# Shaping a minibinder against methane oxygenase PmoA

The starting design is a 64-residue minibinder that lays two helices against a loop-rich surface of bacterial methane oxygenase PmoA.

Target sequence: MIRVAKSLCLLAFLATTAVSQAAVQVKKVGDVVRVSFDDQLFTEYHYKNVSRPFLYPVIGPTGEGLTRNYPMKDVPGEARDHVHHRSLYFAHGDVNGVDFWAETVHRGKVPGLTVHDAFLELKSGEVGVIKTRNRLMTGDRKKQVGTEIFTIEFSRKDDRRYIDFTAEIAATHGPIVMGDTKEGTMAIRLASTMRVRAVDKSPGKGQIITSAGVTGKEAWGTRAAWVDYYGPVKGQTVGVAIFDHPTNLRHPTWWHVRDYGLFAANPFGKRYFERLEDKTAGNYTIPAGKSLTLRYRFYLHKGKTVQAQVAEEYRHWTR

Starting binder: MKIYRFTDDDMLKEFEKFIPGLLKLYREMREQGYSDEEILETMKQSLDLFLEDLLDEIQIFNRP

A model of the two together, with the target as the first chain:
Amino acid sequence: MIRVAKSLCLLAFLATTAVSQAAVQVKKVGDVVRVSFDDQLFTEYHYKNVSRPFLYPVIGPTGEGLTRNYPMKDVPGEARDHVHHRSLYFAHGDVNGVDFWAETVHRGKVPGLTVHDAFLELKSGEVGVIKTRNRLMTGDRKKQVGTEIFTIEFSRKDDRRYIDFTAEIAATHGPIVMGDTKEGTMAIRLASTMRVRAVDKSPGKGQIITSAGVTGKEAWGTRAAWVDYYGPVKGQTVGVAIFDHPTNLRHPTWWHVRDYGLFAANPFGKRYFERLEDKTAGNYTIPAGKSLTLRYRFYLHKGKTVQAQVAEEYRHWTR
Amino acid sequence: MKIYRFTDDDMLKEFEKFIPGLLKLYREMREQGYSDEEILETMKQSLDLFLEDLLDEIQIFNRP
């Protein structure tokens, strides 16, 4: 009798521990949503007391963060420019004339606020999911411009890590014009050691390469299906590739990718990327009651572009 | 197809847009009860970003 009861408790315990050992764990913890791979931190989704939501840290396959810690954390020797480059985030600098990219007055405009509304899904499993709805608000919080829905999916295969970021911008409060600016859109600010740019007279150790074979600082403003940005973190070569989905508006997109570590896909900045006089060349209108959906993958890898099979990973993702 | 160059007139127009916005930021933060230190630090950050962005536009539009 006692031995049978012990065996039943053991089986129930094993069943519950098997469920609790989901490969990707997604859990609300205090003021963040924490994402873990096998009980080890991968990233946290920040949505409270922020100008816009962002993922920080973003931990790569060596166990080290791949994004700049400033301003969330003070790390000696890190670059301190552009306080609004907060790790990994989705934001655009002109949405009906409101700037959601800056955090301070820019070009005579008070910036907007991307305000958390509700979590629509928080799911653990083979693929972790954060589905969330945000309000795009004017900076005075008096007017809503529209609605964002993010579906952020987290997975890995061996030492390869993936963030699948789907952003839906919905014209819930009248039509939305996504304005032409270089300041956008699906963005990451990389760890300062990964930069292409020289630091304190030391040569930069990072590299940028596009799917079209363009390298270094010349990649800025070019069109490509993907871009890989790699460099050392604590002496190990790692990289982040961003994939532009073939169904996205104006695929293959332009890249706001900088030698100082900002790295963004931007389908709206045509005027800046092509150096055009027409200030509206890259504008896009979402009709009232409609939406725009943009799909991206962040591929976090060891090694350089060919070693990490970035081109093959893109082909697998786009099947 | 036109290739745009960032001119001295474009520069002056950007300052003409920026300065009133900066003053508006001051007034709105004062009205909302921010301290002198908070206001001036925010205005400094806004000015630094504006100047860096202007330099960046010169480098984008006026490079060979």

Every structure and outcome here comes from computation, and no affinity has been measured.

Helix 2 of the binder supplies most of the interface. Its L49 rests on target H84 and H106, its acidic D53, D56 and E57 pair with the target's basic R107, K182 and R258, and its I60 and F61 cover a patch around target W220 and Y272. From helix 1, E14 reaches target R107 and L25 meets target V105, while the binder's N-terminal loop runs along target R275 to E277.

Positions up to 64 below belong to the binder, and higher ones to the target. Each variant is made from, and compared with, the best design so far, called the parent.

## Helix 2 and its flanks

What does E28→A/L49→H do? Predicted affinity hardly moves, and the parent stays. E28 only grazes target V110, so alanine gives up little. H49 keeps leucine's packing against target H84 and H106 and adds a hydrogen bond to H106, with no evident net benefit.

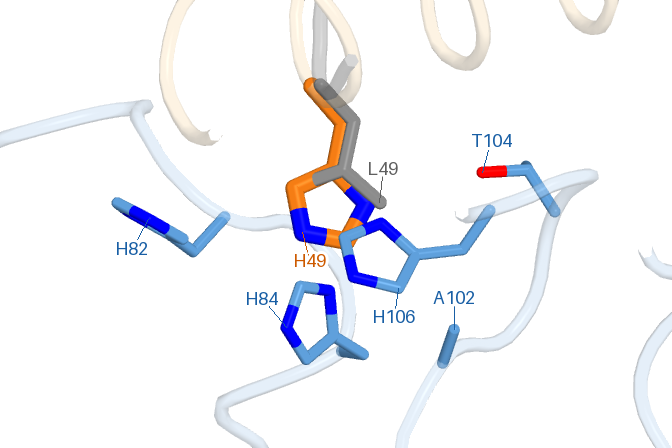
L49→H near target H84 and H106, with the old side chain gray, the new one orange and target residues blue. Here and below, any dashes link polar atoms that lie close in one sampled model; only those that persist from model to model count as bonds in the text.

How does S46→F/P64→W fare? It ranks lower, and the binder can no longer be placed reliably. In the parent, S46 hydrogen-bonds to the backbone of target V105, whereas P64 has no lasting contact. Phenylalanine may crowd that target loop, though the two substitutions cannot be separated.

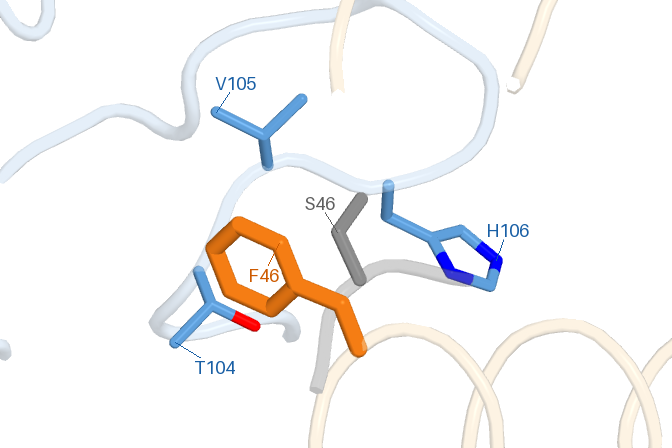
S46→F beside target T104, V105 and H106.

What follows from E28→W/F61→M? Predicted affinity falls, with no dependable model of the complex. Methionine removes the ring that lies against target Y272 and R275, a plausible cost, but the bulky tryptophan at the rim could also contribute.

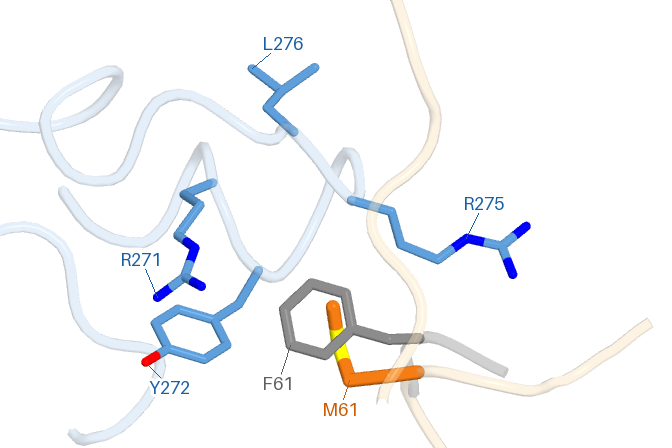
F61→M among target R271, Y272 and R275.

Does Q45→I/E52→D make a difference? By the score it is level with the parent, which is retained. Position 45 trades a glancing touch on target T104 for one on V83. The shorter D52 loses a faint contact with target H82, and binder L49 slips off H106.

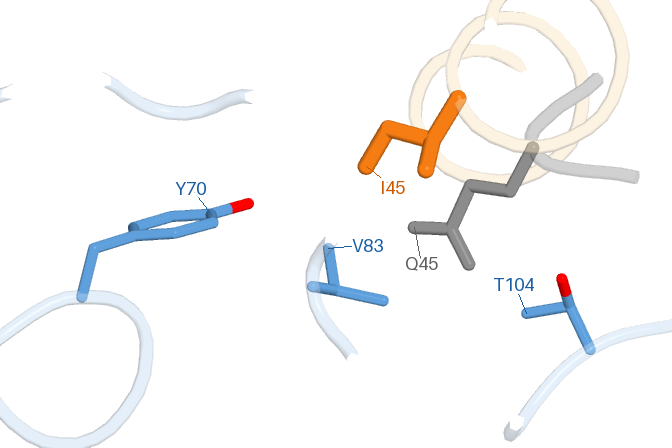
Q45→I near target Y70, V83 and T104.

## Around target R107 and R275

What happens with E14→D alone? The ranking is essentially unchanged, so E14 stays. Aspartate keeps the charge but is one carbon shorter, and the salt bridge to target R107 disappears, as does binder Y4's packing on target L276. That bridge seems dispensable here, perhaps because binder D53 and E57 also pair with R107.

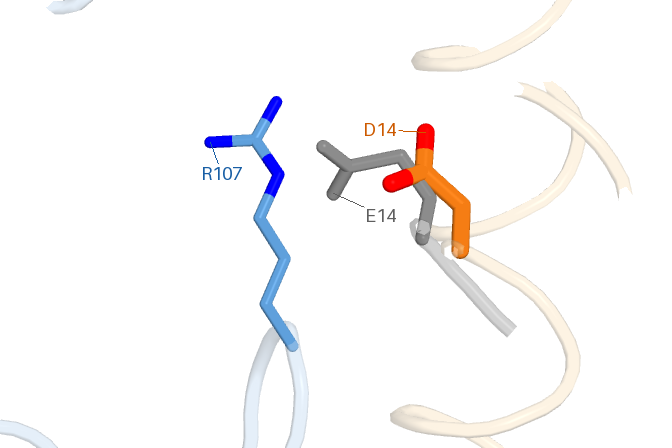
E14→D beside target R107.

How about R63→Q? Predicted affinity holds steady, and the parent is kept. Glutamine removes a positive charge close to target R275 and only brushes that residue, while binder Y4 again leaves L276. The repulsion apparently costs little in this loop.

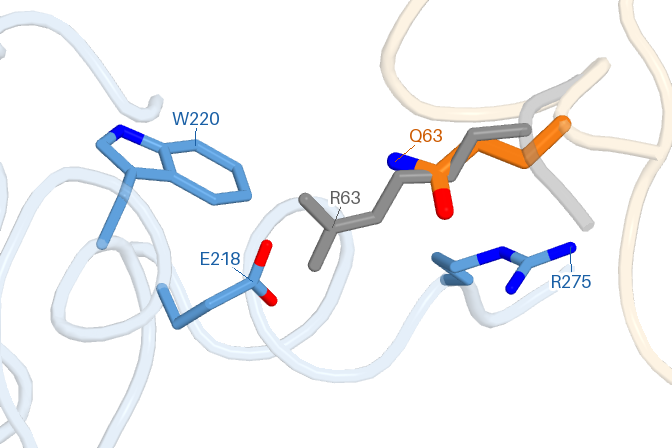
R63→Q near target E218, W220 and R275.

Where does E14→Q/I60→M land? It is inferior by the score and yields no trustworthy pose. Glutamine cannot form a salt bridge with target R107, and flexible methionine replaces a branched side chain seated on target K182 and W220. Since E14→D loses the bridge harmlessly, suspicion leans toward position 60, without proof.

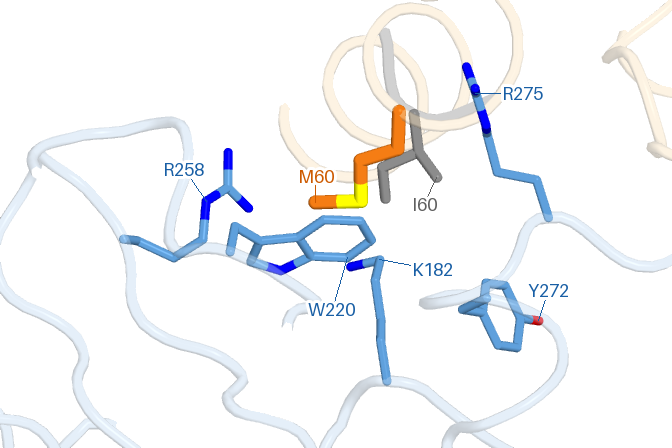
I60→M near target K182, W220 and Y272.

## The target's histidines and neighboring R107

What comes of S46→A/L49→Y? Predicted affinity rises sharply, and this variant becomes the parent. A46 gives up serine's hydrogen bond and only skims target T104 and V105. Y49 keeps the packing on target H84 and H106, extends it to H82 and hydrogen-bonds to E183. Elsewhere, binder F18 settles on target V105, and E57 gains a salt bridge to R271.

An aromatic ring with a polar tip plausibly suits this histidine cluster better than leucine or the shorter histidine does. Still, A46 may share the credit.

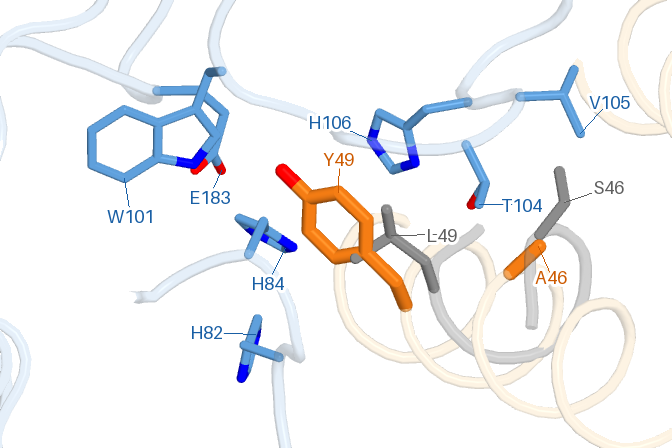
S46→A/L49→Y with target H82, H84, V105, H106 and E183.

What is the effect of M1→R/E14→Q? The pair is predicted to diminish binding. R1 finds packing on target L276 that methionine lacks, while Q14 stays against R107 with a hydrogen bond in place of the salt bridge. Binder F50 loses its packing on R107, and E57 its bridge to R271. These indirect losses may matter, but neither substitution is tested alone.

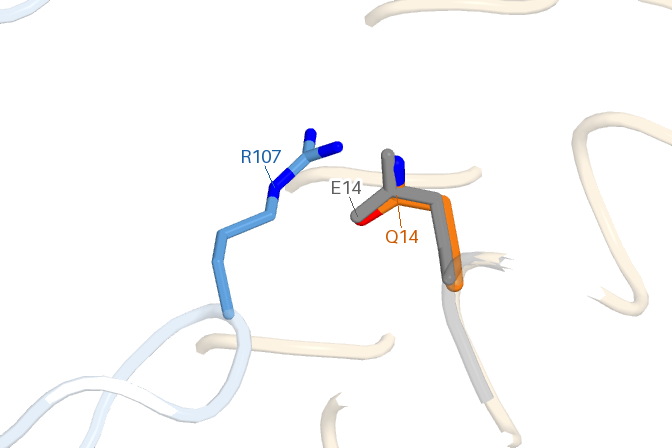
E14→Q beside target R107.

How does F50→H/E52→G compare? It ranks below the parent. F50 lies against target R107, whereas histidine only grazes it and H106, and glycine drops the light touch on H82. Binder E57 gains contacts with target R107 and Y272 but loses R271. Poorer packing or glycine's tendency to loosen a helix could be responsible.

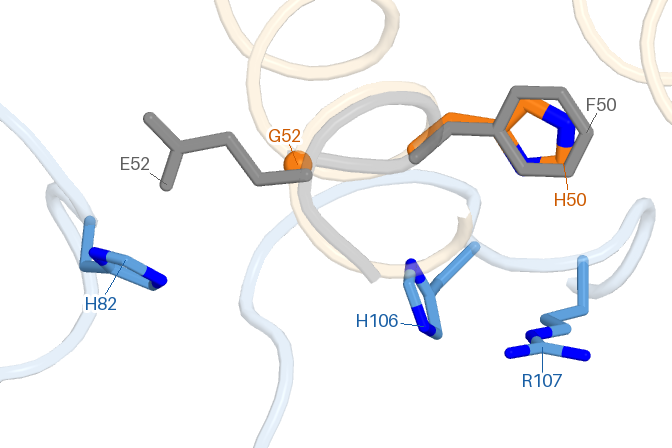
F50→H/E52→G near target H82, H106 and R107.

## The end of helix 2

What does D56→F/F61→E bring? The score is much the same, and neither substitution is kept. F56 exchanges salt bridges to target K182 and R258 for packing across both and W220. E61 does the reverse, trading packing on target R271, Y272 and R275 for a salt bridge to R271. Binder I60 loses contacts while the N-terminus gains some, so gains and losses may cancel.

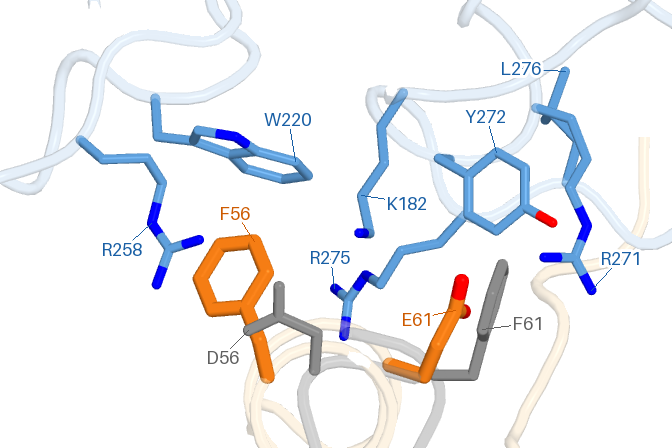
D56→F/F61→E with target K182, W220, R258, R271 and Y272.

And F61→Q by itself? Predicted affinity falls steeply, and no reliable pose remains. The ring's packing on target R271, Y272 and R275 therefore appears important. Glutamate may be tolerated in the previous variant because it pairs with R271, as neutral glutamine cannot, or because F56 compensates.

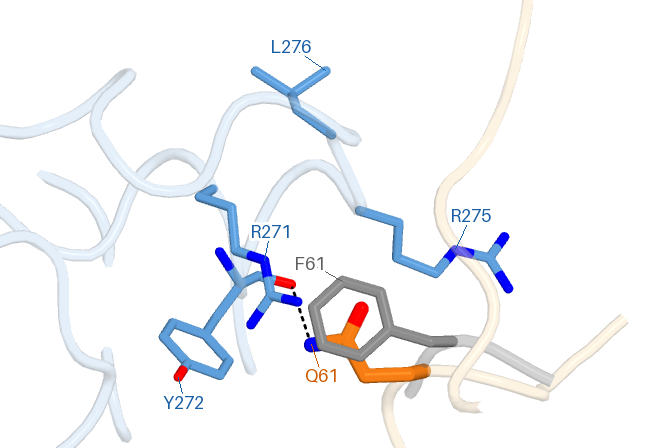
F61→Q among target R271, Y272 and R275.

## The target's V105 loop and Y272 patch

What does F18→H change? It is predicted to boost binding and is carried forward. Histidine preserves the contact with target V105, adds packing on H106 and hydrogen-bonds to the backbone of R107. Binder E57 also shifts from target R271 toward R107 and Y272. A polar ring probably suits this loop because it can both pack and satisfy an exposed backbone group.

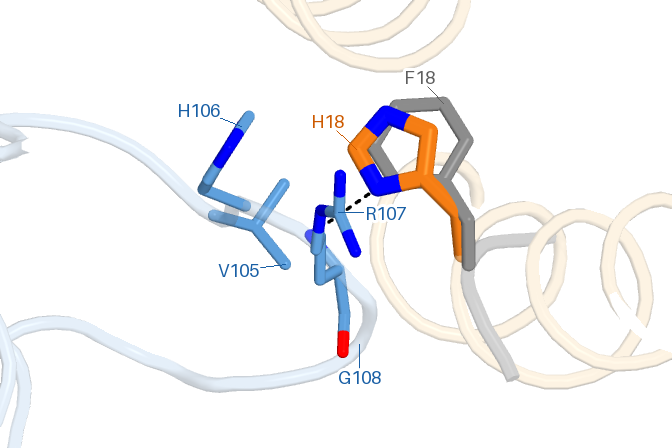
F18→H against target V105, H106, R107 and G108.

How does G21→V/D53→S turn out? It ranks higher and becomes the parent. Valine packs against target V105 and G108, where glycine scarcely reaches the loop. Serine replaces aspartate's H106 contacts and its salt bridges to R107 and K182 with a hydrogen bond to R107, and removes a negative charge near target E183.

Binder H18, L22 and L54 gain contacts along the loop, although Y49 loses its bond to E183. Closer packing, relieved repulsion or both could explain the improvement.

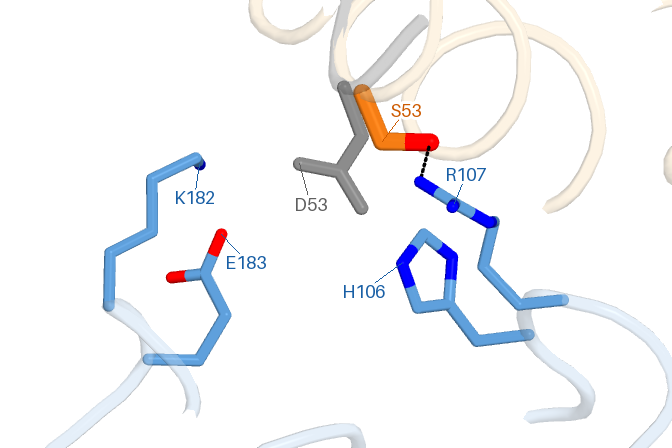
D53→S near target H106, R107, K182 and E183.

Does V21→T/F61→Y shift the ranking? Not appreciably, so the parent stands. Threonine, similar in shape to valine, keeps the packing on target V105 and G108. Tyrosine retains the ring contacts and adds hydrogen bonds to target R271 and the L276 backbone, while binder H18 and L54 lose some loop contacts. Extra hydrogen bonds need not bring a net gain.

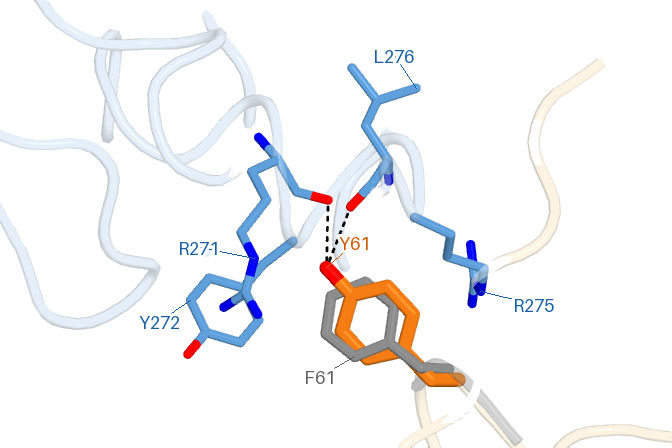
F61→Y with target R271, Y272, R275 and L276.

What about K17→H/F50→T? Predicted affinity stays level, and the variant is set aside. Either residue at 17 merely brushes target G108. T50 still packs on target R107 and hydrogen-bonds to its backbone, while binder H18 loses its own bond there. Position 50 thus seems not to require a ring.

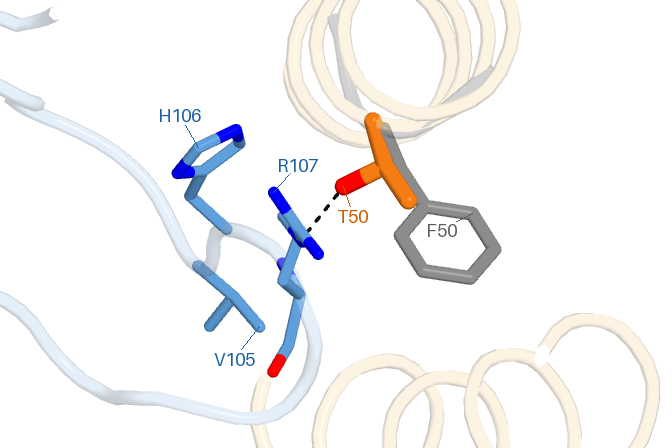
F50→T beside target V105, H106 and R107.

Where does F50→Y/I60→S stand? It is far inferior by the score. Y50 keeps the packing on target R107, but S60 holds only the backbone hydrogen bond to R275, abandoning K182, W220 and Y272. Binder L54 and E57 also stop packing on R107. Lost hydrophobic bulk at 60 is the likelier cause, though tyrosine may disturb its neighbors.

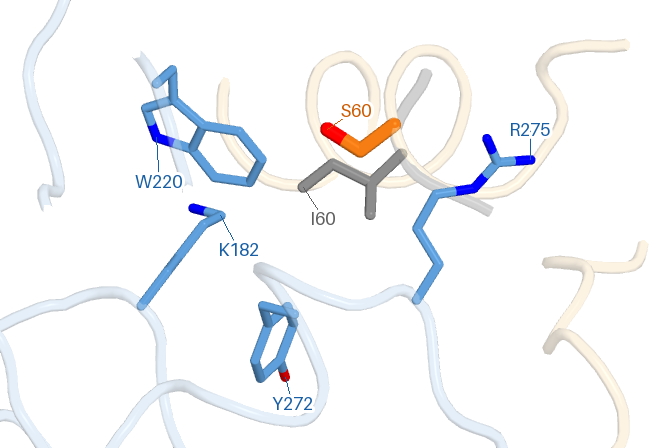
I60→S near target K182, W220, Y272 and R275.

## The whole interface

The best design carries F18→H/G21→V/S46→A/L49→Y/D53→S. It ranks far higher than the start, and its interface is predicted with confidence.

Final binder: MKIYRFTDDDMLKEFEKHIPVLLKLYREMREQGYSDEEILETMKQALDYFLESLLDEIQIFNRP

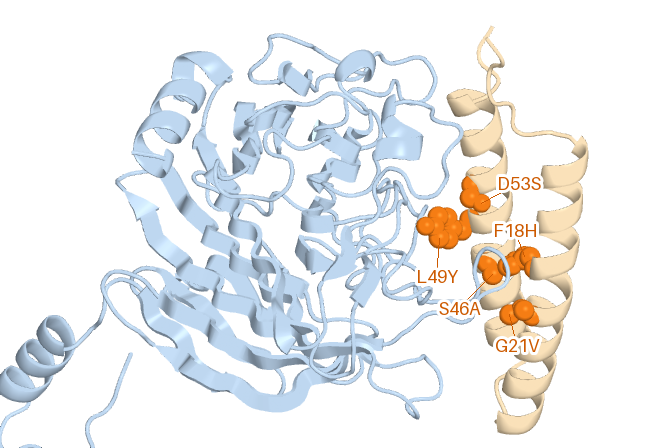
The final complex, with the target pale blue, the binder pale orange and side chains that differ from the start as orange spheres.

The predictions favor a binder that wraps the target loop from V105 to G108, with a polar ring at 18, a small branched residue at 21 and a side chain at 50 that packs on R107. Serine at 53 is favored in company with V21, and tyrosine at 49, in company with A46, spans the target's histidines. Acidic D56 and E57 complement the basic residues nearby.

At the end of helix 2, the predictions favor isoleucine at 60 over target W220, and phenylalanine or tyrosine at 61 against Y272 and the adjacent arginines. They argue most directly against glutamine at 61. With less certainty, since these substitutions come in pairs, they also discourage serine or methionine at 60, bulk at 46, glutamine at 14, and histidine at 50 with glycine at 52.